Substitutions in an antibody Fv against a DUF2007 domain-containing protein

The target is a DUF2007 domain-containing protein from Eubacteriales: MLFKTELTEVFTMAEMDKIIKTLSTKGIDAATKTIDLMSGGLFENRRSSGTFGMNAEASVVYKIYVKRADLEFAKSVLATI

The starting Fv, with its heavy (H:) and light (L:) chains each numbered sequentially, is: VH: QVQLVQSGAEVKKPGASVKVSCKAFGYTFTESFIHWVRQAPGQGLEWVGWIFAGYGGTNYAQKFQGRVTMTRDTSISTAYMELSRLRSDDTAVYYCARPKYYLHGLDIWGQGTMVTVSS VL: DIQMTQSPSSVSASVGDRVTIACRASESVDIRLNWYQQRPGKAPQLLIYAANRLQSGVPSRFSGSGSGTDFTLTINSLQPEDFATYYCQQDYLGLATFGGGTKLEIK

Computed backbone of the complex, before any changes:
């Protein structure tokens, strides 16, 4: 995310998609990065019976970046969601 | 290092107004939301609303719409909550709190401001 | 206008016990559910965010689960410092509605 700053982070792909679409309707270019908090093992059988009670999206963070010049406006746009 | 510091306790009569301040330290004030949450003695937490410190946009709980006004002064990194036409059941501790981002948990809380409304 | 209902309103337990606290939303809040701990005379402290994610510095004996309308906070092997009041709070669609609280008392 060179030349962009972190706007927010969200925890589901649906949330990320909604934010990206909303920012786009306001002319704000955004980039995304997906972070796997459970690094390397998240795509395996973590949903099998036993101790796992969370889905794969619950351990993933979606970071959203915008140009620094857009940051304050983008934050005000987020507050409409 | 990040903290919110609130103004001192207030005693008011019914029908008056109160204005509580919340000064932010250790982060860029204009990039964040400030929430206000109150707690009557012996009772639970009640959300009052939020203000976005950058553009000053607000969102108030329906119960407080028409009686609460949230403002900020970006030159001193301070948010304000003013509650008008006070009633005895407005007696509460009023907290300011901030999330890291919009729609995130409130990770930093002020110390609370006791507002007592008595006749 | 989403109502949050916590149960039980109070619970007595001993150090070392496992305690489970329930929170129910009147309509789906997806995973937008937070848990707070409040000790007497103190401001609340965030424990869990996004239903099951542990806040930095919170002991691993705390865990959260659920999505949609039904959520639980579990405290494994209670410690003396865990006797406090616990609140759930939804932050779906720009509103922040709290549950009524659950007081956890030493027995």
């Amino acid at each position: 995310m060179l030349f962009k700053t972190e706007l927010t982070e969200v925890f589901t792909m649906a949330e990320m998609d909604k934010i990206i679409k909303t920012l786009s309707t306001k002319g704000i270019d955004a980039a995304t990065k997906t972070i796997d908090l459970m690094s390397g093992g998240l795509f395996e059988n973590r949903r099998s019976s036993g101790t796992f009670g969370m889905n794969a999206e619950a351990s993933v963070v979606y970071k959203i970046y915008v140009k620094r010049a857009d940051l304050e406006f983008a934050k005000s746009v987020l507050a409409t969601i | 290092q990040v903290q919110l510091v609130q103004s001192g306790a207030e005693v008011k009569k019914p029908g008056a107004s109160v204005k509580v301040s919340c000064k932010a330290f250790g982060y860029t004030f204009t990039e964040s939301f400030i929430h206000w949450v109150r707690q009557a003695p012996g009772q639970g937490l009640e959300w009052v609303g939020w203000i976005f410190a950058g553009y000053g946009g607000t969102n108030y709980a329906q119960k407080f719409q028409g009686r609460v006004t949230m403002t900020r002064d970006t030159s001193i990194s301070t948010a304000y909550m003013e509650l008008s036409r006070l009633r005895s059941d407005d007696t509460a501790v009023y907290y300011c709190a901030r999330p890291k981002y919009y729609l995130h948990g409130l990770d930093i809380w002020g110390q609370g401001t006791m507002v007592t409304v008595s006749s | 206008d989403i109502q949050m209902t916590q149960s039980p309103s109070s619970v007595s337990a001993s150090v070392g016990d496992r305690v489970t606290i329930a929170c129910r939303a009147s309509e789906s809040v997806d995973i937008r559910l937070n848990w707070y701990q409040q000790r007497p005379g103190k401001a609340p402290q965030l424990l869990i965010y996004a239903a099951n994610r542990l806040q930095s510095g919170v002991p691993s004996r705390f865990s959260g689960s659920g999505s949609g309308t039904d959520f639980t906070l579990t405290i494994n092997s209670l410690q003396p410092e865990d006797f406090a009041t616990y609140y759930c709070q939804q932050d779906y669609l720009g509103l922040a509605t709290f549950g009524g609280g659950t007081k956890l008392e030493i027995k």

Every structure and binding effect described here is a computer prediction rather than a measurement.

Q: Would ordering L:I31D be expected to give me a better binder than I have now?

A: No, a worse one is predicted. In the parent sequence, L:I31 in CDR-L1 rests against the target's F11. With aspartate there, the complex cannot be modelled reliably. A charged carboxylate is probably a poor substitute for a hydrophobic side chain beside an aromatic ring.

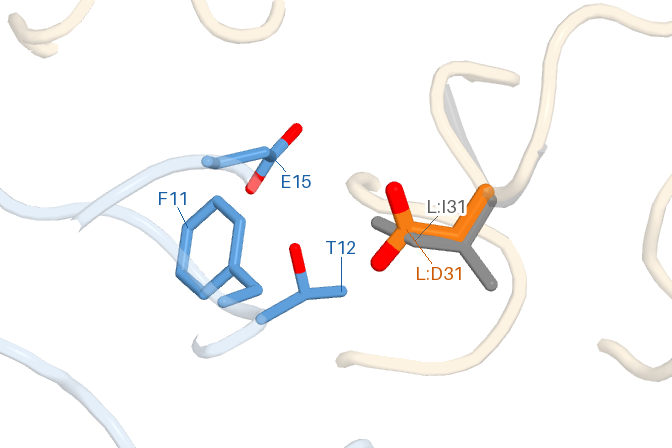
L:I31D laid onto the parent's pose, with the old side chain gray, the new one orange, and target residues F11, T12 and E15 blue. In every panel, a dashed line is a polar contact in that particular model; only those that persist from model to model count as bonds in the text.

Q: In which direction does L:I31W push predicted binding?

A: Downward. Tryptophan is hydrophobic, like the isoleucine that touches the target's F11, yet no dependable binding mode emerges. Together with the aspartate result, this suggests that size and shape matter here as well as hydrophobicity. L:I31 stays.

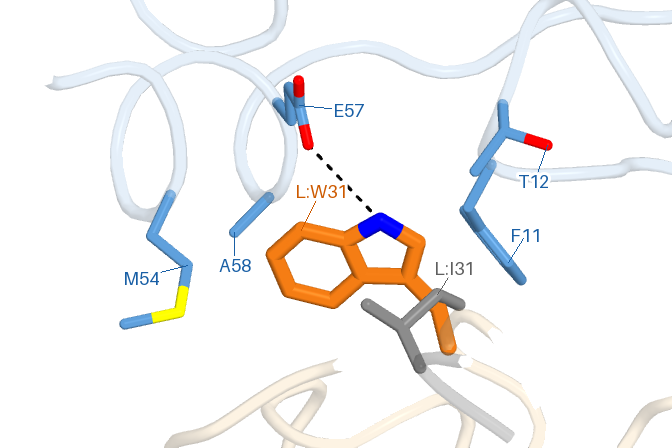
L:I31W with target residues F11, T12, M54, E57 and A58.

Q: Could you tell me whether the L:G94I variant is predicted to bind more tightly or more loosely than the parent sequence?

A: More loosely. L:G94 in CDR-L3 only grazes the target's I81, and the variant's placement on the target is uncertain. The loop may need glycine's flexibility, or may lack room for a branched side chain.

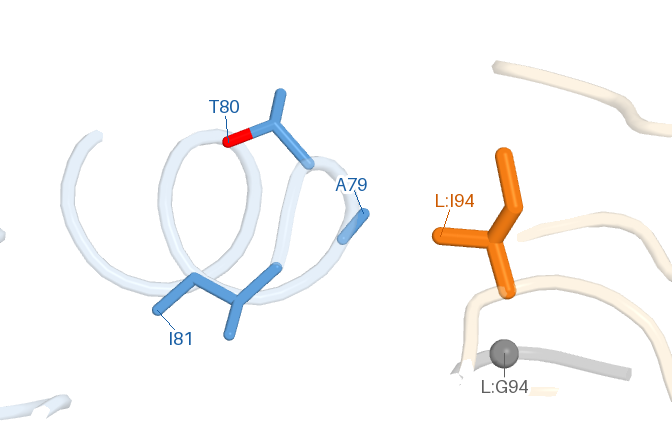
L:G94I with target residues A79, T80 and I81.

Q: Is the H:Y55R variant computed to bind the target more tightly than the parent sequence?

A: Yes, far more tightly in the prediction, and it becomes the parent sequence. H:Y55 in CDR-H2 lies against the target's helical residues E72, F73 and S76 and hydrogen bonds to the F73 backbone. Arginine keeps only the packing against F73, while H:F52 gains contact with the target's E72. These contacts alone don't explain so large a gain. A positive charge near acidic E72 may help, although no salt bridge appears.

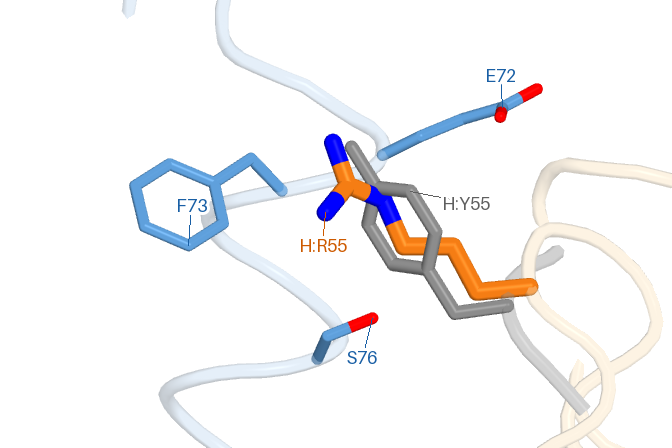
H:Y55R with target residues E72, F73 and S76.

Q: Would H:F52W be a gain or a loss for predicted binding?

A: A large loss. H:F52 in CDR-H2 sits against the target's E72 and K75, whereas the tryptophan variant yields no trustworthy structure of the complex. The larger ring system may not fit where phenylalanine meets this helix.

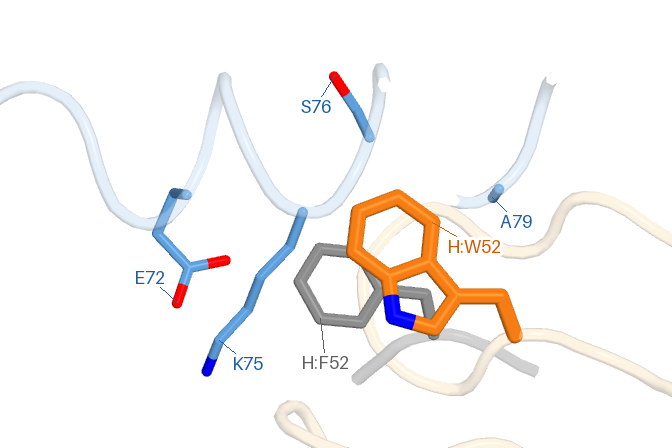
H:F52W with target residues E72, K75, S76 and A79.

Q: Does H:Y102F make the modelled antibody less effective at binding the target?

A: Yes, much less effective. H:Y102 in CDR-H3 contacts the target's L78 and A79 and hydrogen bonds to the A79 backbone. Phenylalanine preserves the packing but loses the bond, and L:R32 loses contact with the target's F11. Since the substitution removes only a hydroxyl, that hydrogen bond is probably important.

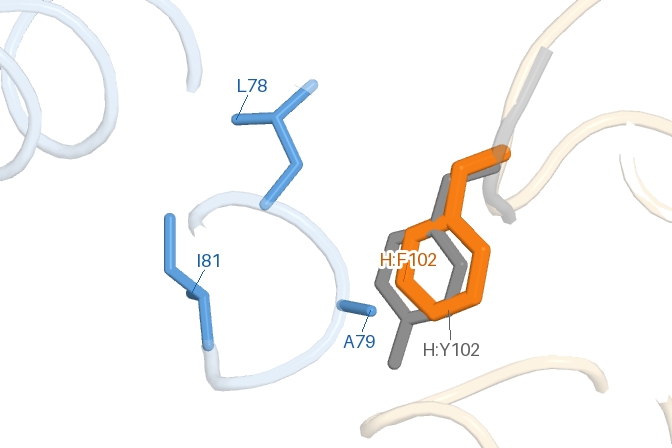
H:Y102F with target residues L78, A79 and I81.

Q: If I order H:Y101F, should I expect a better binder than I have now?

A: No, expect a far worse one. H:Y101 in CDR-H3 lies along the target's strand from E6 through E9 and hydrogen bonds to E6. With phenylalanine, the Fv has no well-defined position on the target. The ring alone seems insufficient, perhaps because the hydroxyl anchors it to E6.

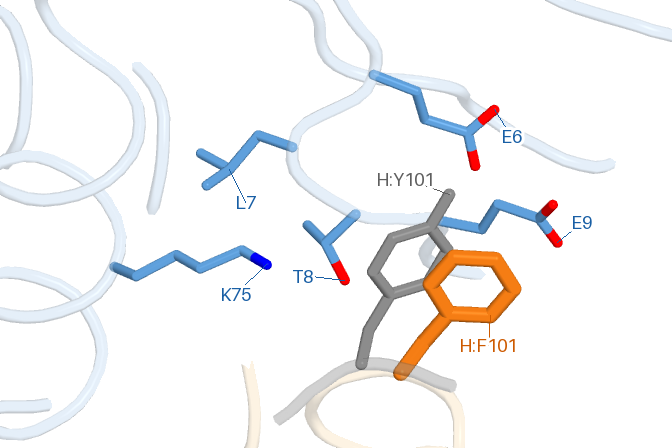
H:Y101F with target residues E6, L7, T8, E9 and K75.

Q: Which way does H:Y101D move computed binding?

A: Downward. The Fv adopts a different pose, in which aspartate touches the target's T32 and hydrogen bonds to its side chain and backbone. Tyrosine's contacts with the target's E6 through E9 are gone. A short acid plausibly suits that stretch poorly, since it covers little surface and would face glutamates.

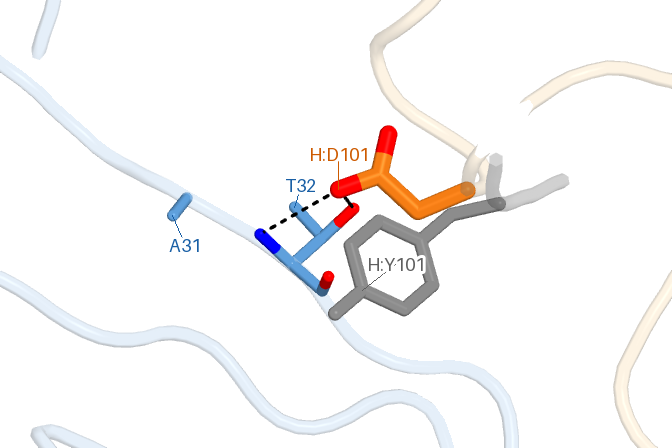
H:Y101D with target residues A31 and T32, the parent laid onto the variant's pose.

Q: Would you tell me whether the H:R55Q variant is expected to bind more tightly or more loosely than the parent sequence?

A: More loosely, unfortunately. H:R55 touches the target's F73, while glutamine instead contacts E72 and S76 and hydrogen bonds to S76. The new bond does not bring a better result. This fits the idea that arginine's charge is useful here, though its reach to F73 could also matter.

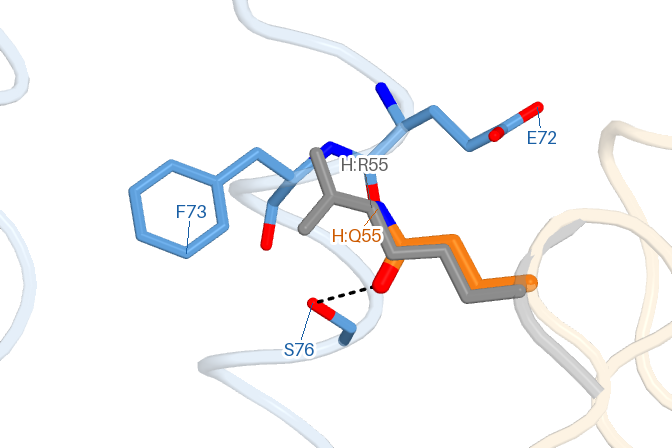
H:R55Q with target residues E72, F73 and S76.

Q: Is the H:H104W variant predicted to hold the target more tightly than the parent sequence does?

A: No; predicted binding is much weaker. H:H104 in CDR-H3 nestles against the target's E9 and F11 and hydrogen bonds to the E9 backbone. No convincing complex is found with tryptophan, which may be too bulky to reproduce histidine's combination of close packing and a well-aimed bond.

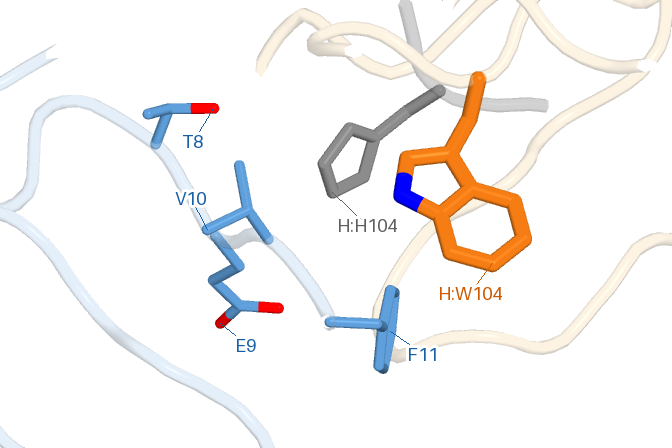
H:H104W with target residues T8, E9, V10 and F11.

Q: Would H:Y102P be a gain or a loss for modelled binding?

A: A large loss. Proline gives up tyrosine's packing and hydrogen bond at the target's A79, keeps L78, touches K75, and bonds through its backbone to T8. Elsewhere, H:F52 reaches the target's S76, L:I31 reaches E15, and L:L93 forms a backbone hydrogen bond with I81, while H:H104 loses its packing against E9 and L:R32 against F11. The new contacts apparently cannot compensate. As with phenylalanine, the bond to A79 is missing, and proline may also distort the loop.

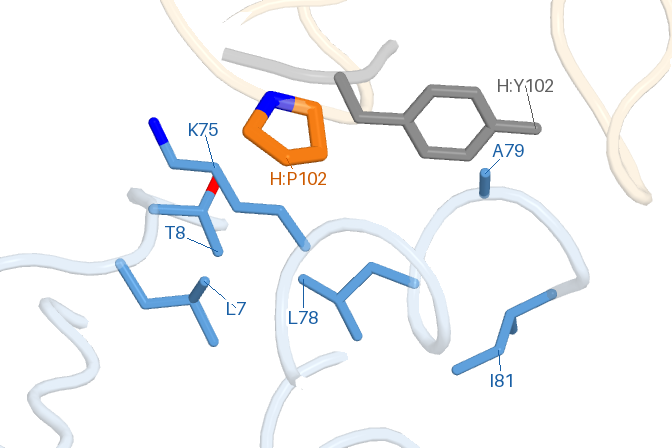
H:Y102P with target residues L7, T8, K75, L78, A79 and I81.

Q: Is L:R53Q expected to render the antibody less effective at binding?

A: Yes, far less effective. L:R53 in CDR-L2 contacts the target's F11 and A58 and hydrogen bonds to the backbones of E57, A58 and V60. The glutamine variant cannot be placed with any certainty. Arginine's long side chain can donate to several backbone carbonyls at once, which the shorter, neutral glutamine probably cannot match.

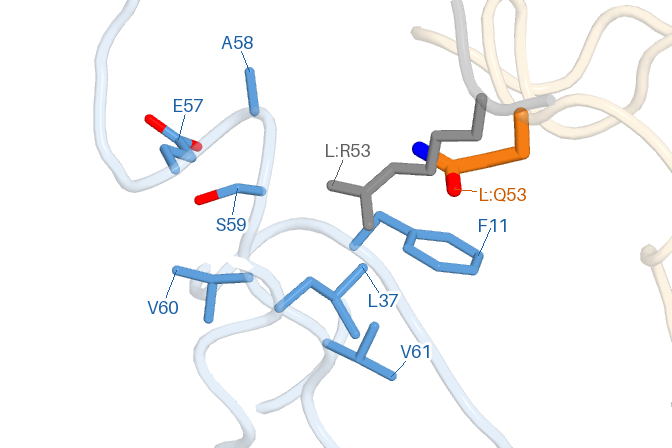
L:R53Q with target residues including F11, E57, A58 and V60.

Q: Would ordering H:G57D give me a better predicted binder than I have now?

A: Yes, a far better one, and this variant, which retains H:Y55R, becomes the parent sequence. H:G57 in CDR-H2 has no consistent contact with the target. Aspartate hydrogen bonds to the target's S76, and H:R55 now bonds to S76 too. The gain likely comes from engaging this serine, both directly and by helping to position the arginine.

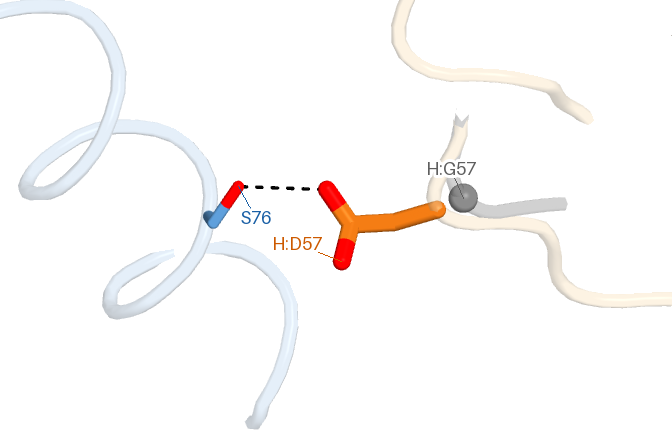
H:G57D with target residue S76.

Q: In which direction does L:R32N push expected binding?

A: Sharply downward. L:R32 in CDR-L1 leans on the target's F11 and forms a salt bridge with E15. With asparagine, the binding mode is unresolved. Its short, neutral side chain cannot make the salt bridge and may also fall short of the ring, either of which could explain the drop.

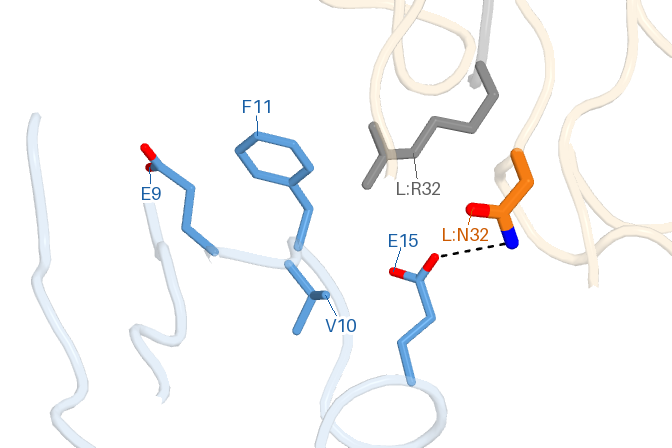
L:R32N with target residues E9, V10, F11 and E15.

Q: Could you say whether the H:R55Y variant is computed to bind more tightly or more loosely than the parent sequence?

A: More loosely. This restores the original tyrosine, now alongside H:D57. Arginine contacts the target's E72 and F73 and hydrogen bonds to S76. Tyrosine touches the same residues without that bond, and H:F52 gains contact with S76. Arginine again beats a neutral side chain, possibly because its charge suits a spot near both the target's E72 and H:D57.

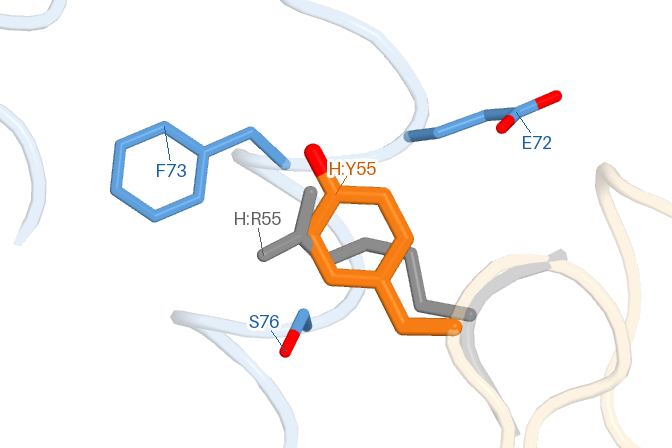
H:R55Y with target residues E72, F73 and S76.

Q: Does the H:G54E variant bind the target more tightly than the parent sequence in the prediction?

A: No; computed binding is much weaker. H:G54 in CDR-H2 just brushes the target's E72, whereas glutamate presses against it, bringing like charges together. H:E31 also loses its salt bridge to the target's R68 and its contact with L71, and H:F52 loses E72. Repulsion probably unsettles the neighboring contacts along this helix.

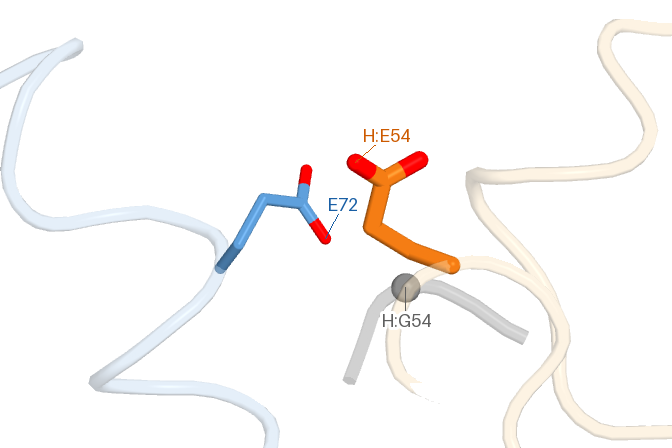
H:G54E with target residue E72.

Q: Would L:R53L be a predicted gain or loss for binding?

A: A large loss. Arginine's contact with the target's F11 and its bonds to the E57, A58 and V60 backbones disappear. The Fv sits differently, with leucine against the target's K75. Leucine's side chain cannot donate hydrogen bonds, so this result, like that for glutamine, suggests that arginine's network helps set the pose.

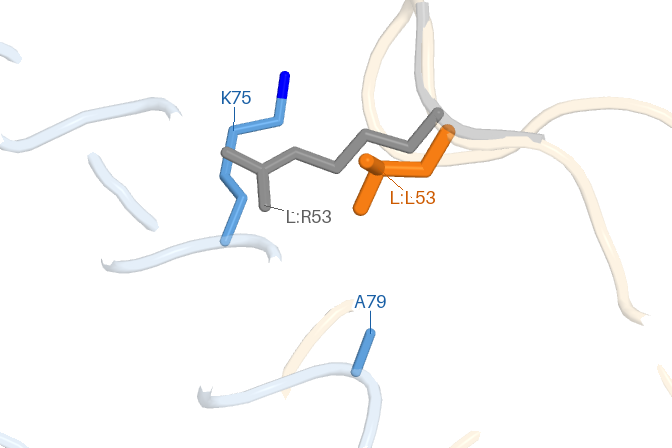
L:R53L with target residues K75 and A79, the parent laid onto the variant's pose.

The best design carries H:Y55R and H:G57D, has a confidently modelled interface, and is predicted to bind far better than the starting Fv: VH: QVQLVQSGAEVKKPGASVKVSCKAFGYTFTESFIHWVRQAPGQGLEWVGWIFAGRGDTNYAQKFQGRVTMTRDTSISTAYMELSRLRSDDTAVYYCARPKYYLHGLDIWGQGTMVTVSS VL: DIQMTQSPSSVSASVGDRVTIACRASESVDIRLNWYQQRPGKAPQLLIYAANRLQSGVPSRFSGSGSGTDFTLTINSLQPEDFATYYCQQDYLGLATFGGGTKLEIK

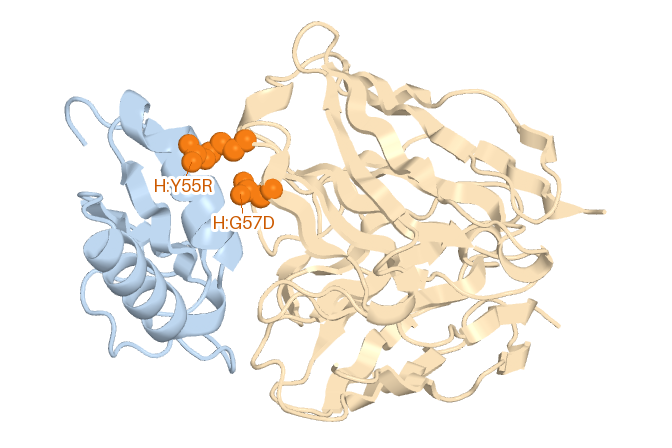
The whole final complex, with the target pale blue, the binder pale orange, and the side chains from H:Y55R and H:G57D as orange spheres.

Along the target's helix bearing E72, F73 and S76, the predictions favor H:R55 and H:D57, both hydrogen bonding to S76, with phenylalanine rather than tryptophan at H:52. In CDR-H3 they favor rings that both pack and hydrogen bond: H:Y101 for the target's E6 and its strand, H:Y102 for L78 and A79, and the compact H:H104 for E9 and F11. In the light chain they favor the medium-sized, hydrophobic L:I31 against the target's F11, flanked by arginines, with L:R32 pairing with E15 and L:R53 reaching the backbone of E57, A58 and V60.

Other modelled contacts remain untested. H:E31 and H:K100 form salt bridges with the target's R68 and E9 respectively, H:F33 and H:W50 cover A79, and L:Y49 and L:A50 help surround F11. L:D30, also untested, sits near the like charge of the target's E15.

The predictions argue against removing the CDR-H3 tyrosine hydroxyls, replacing the interface arginines with neutral residues, adding bulk at L:31, L:94, H:52 or H:104, and placing acids at L:31, H:54 or H:101. They favor keeping the existing packing and hydrogen bonds intact while adding well-matched polar partners in CDR-H2.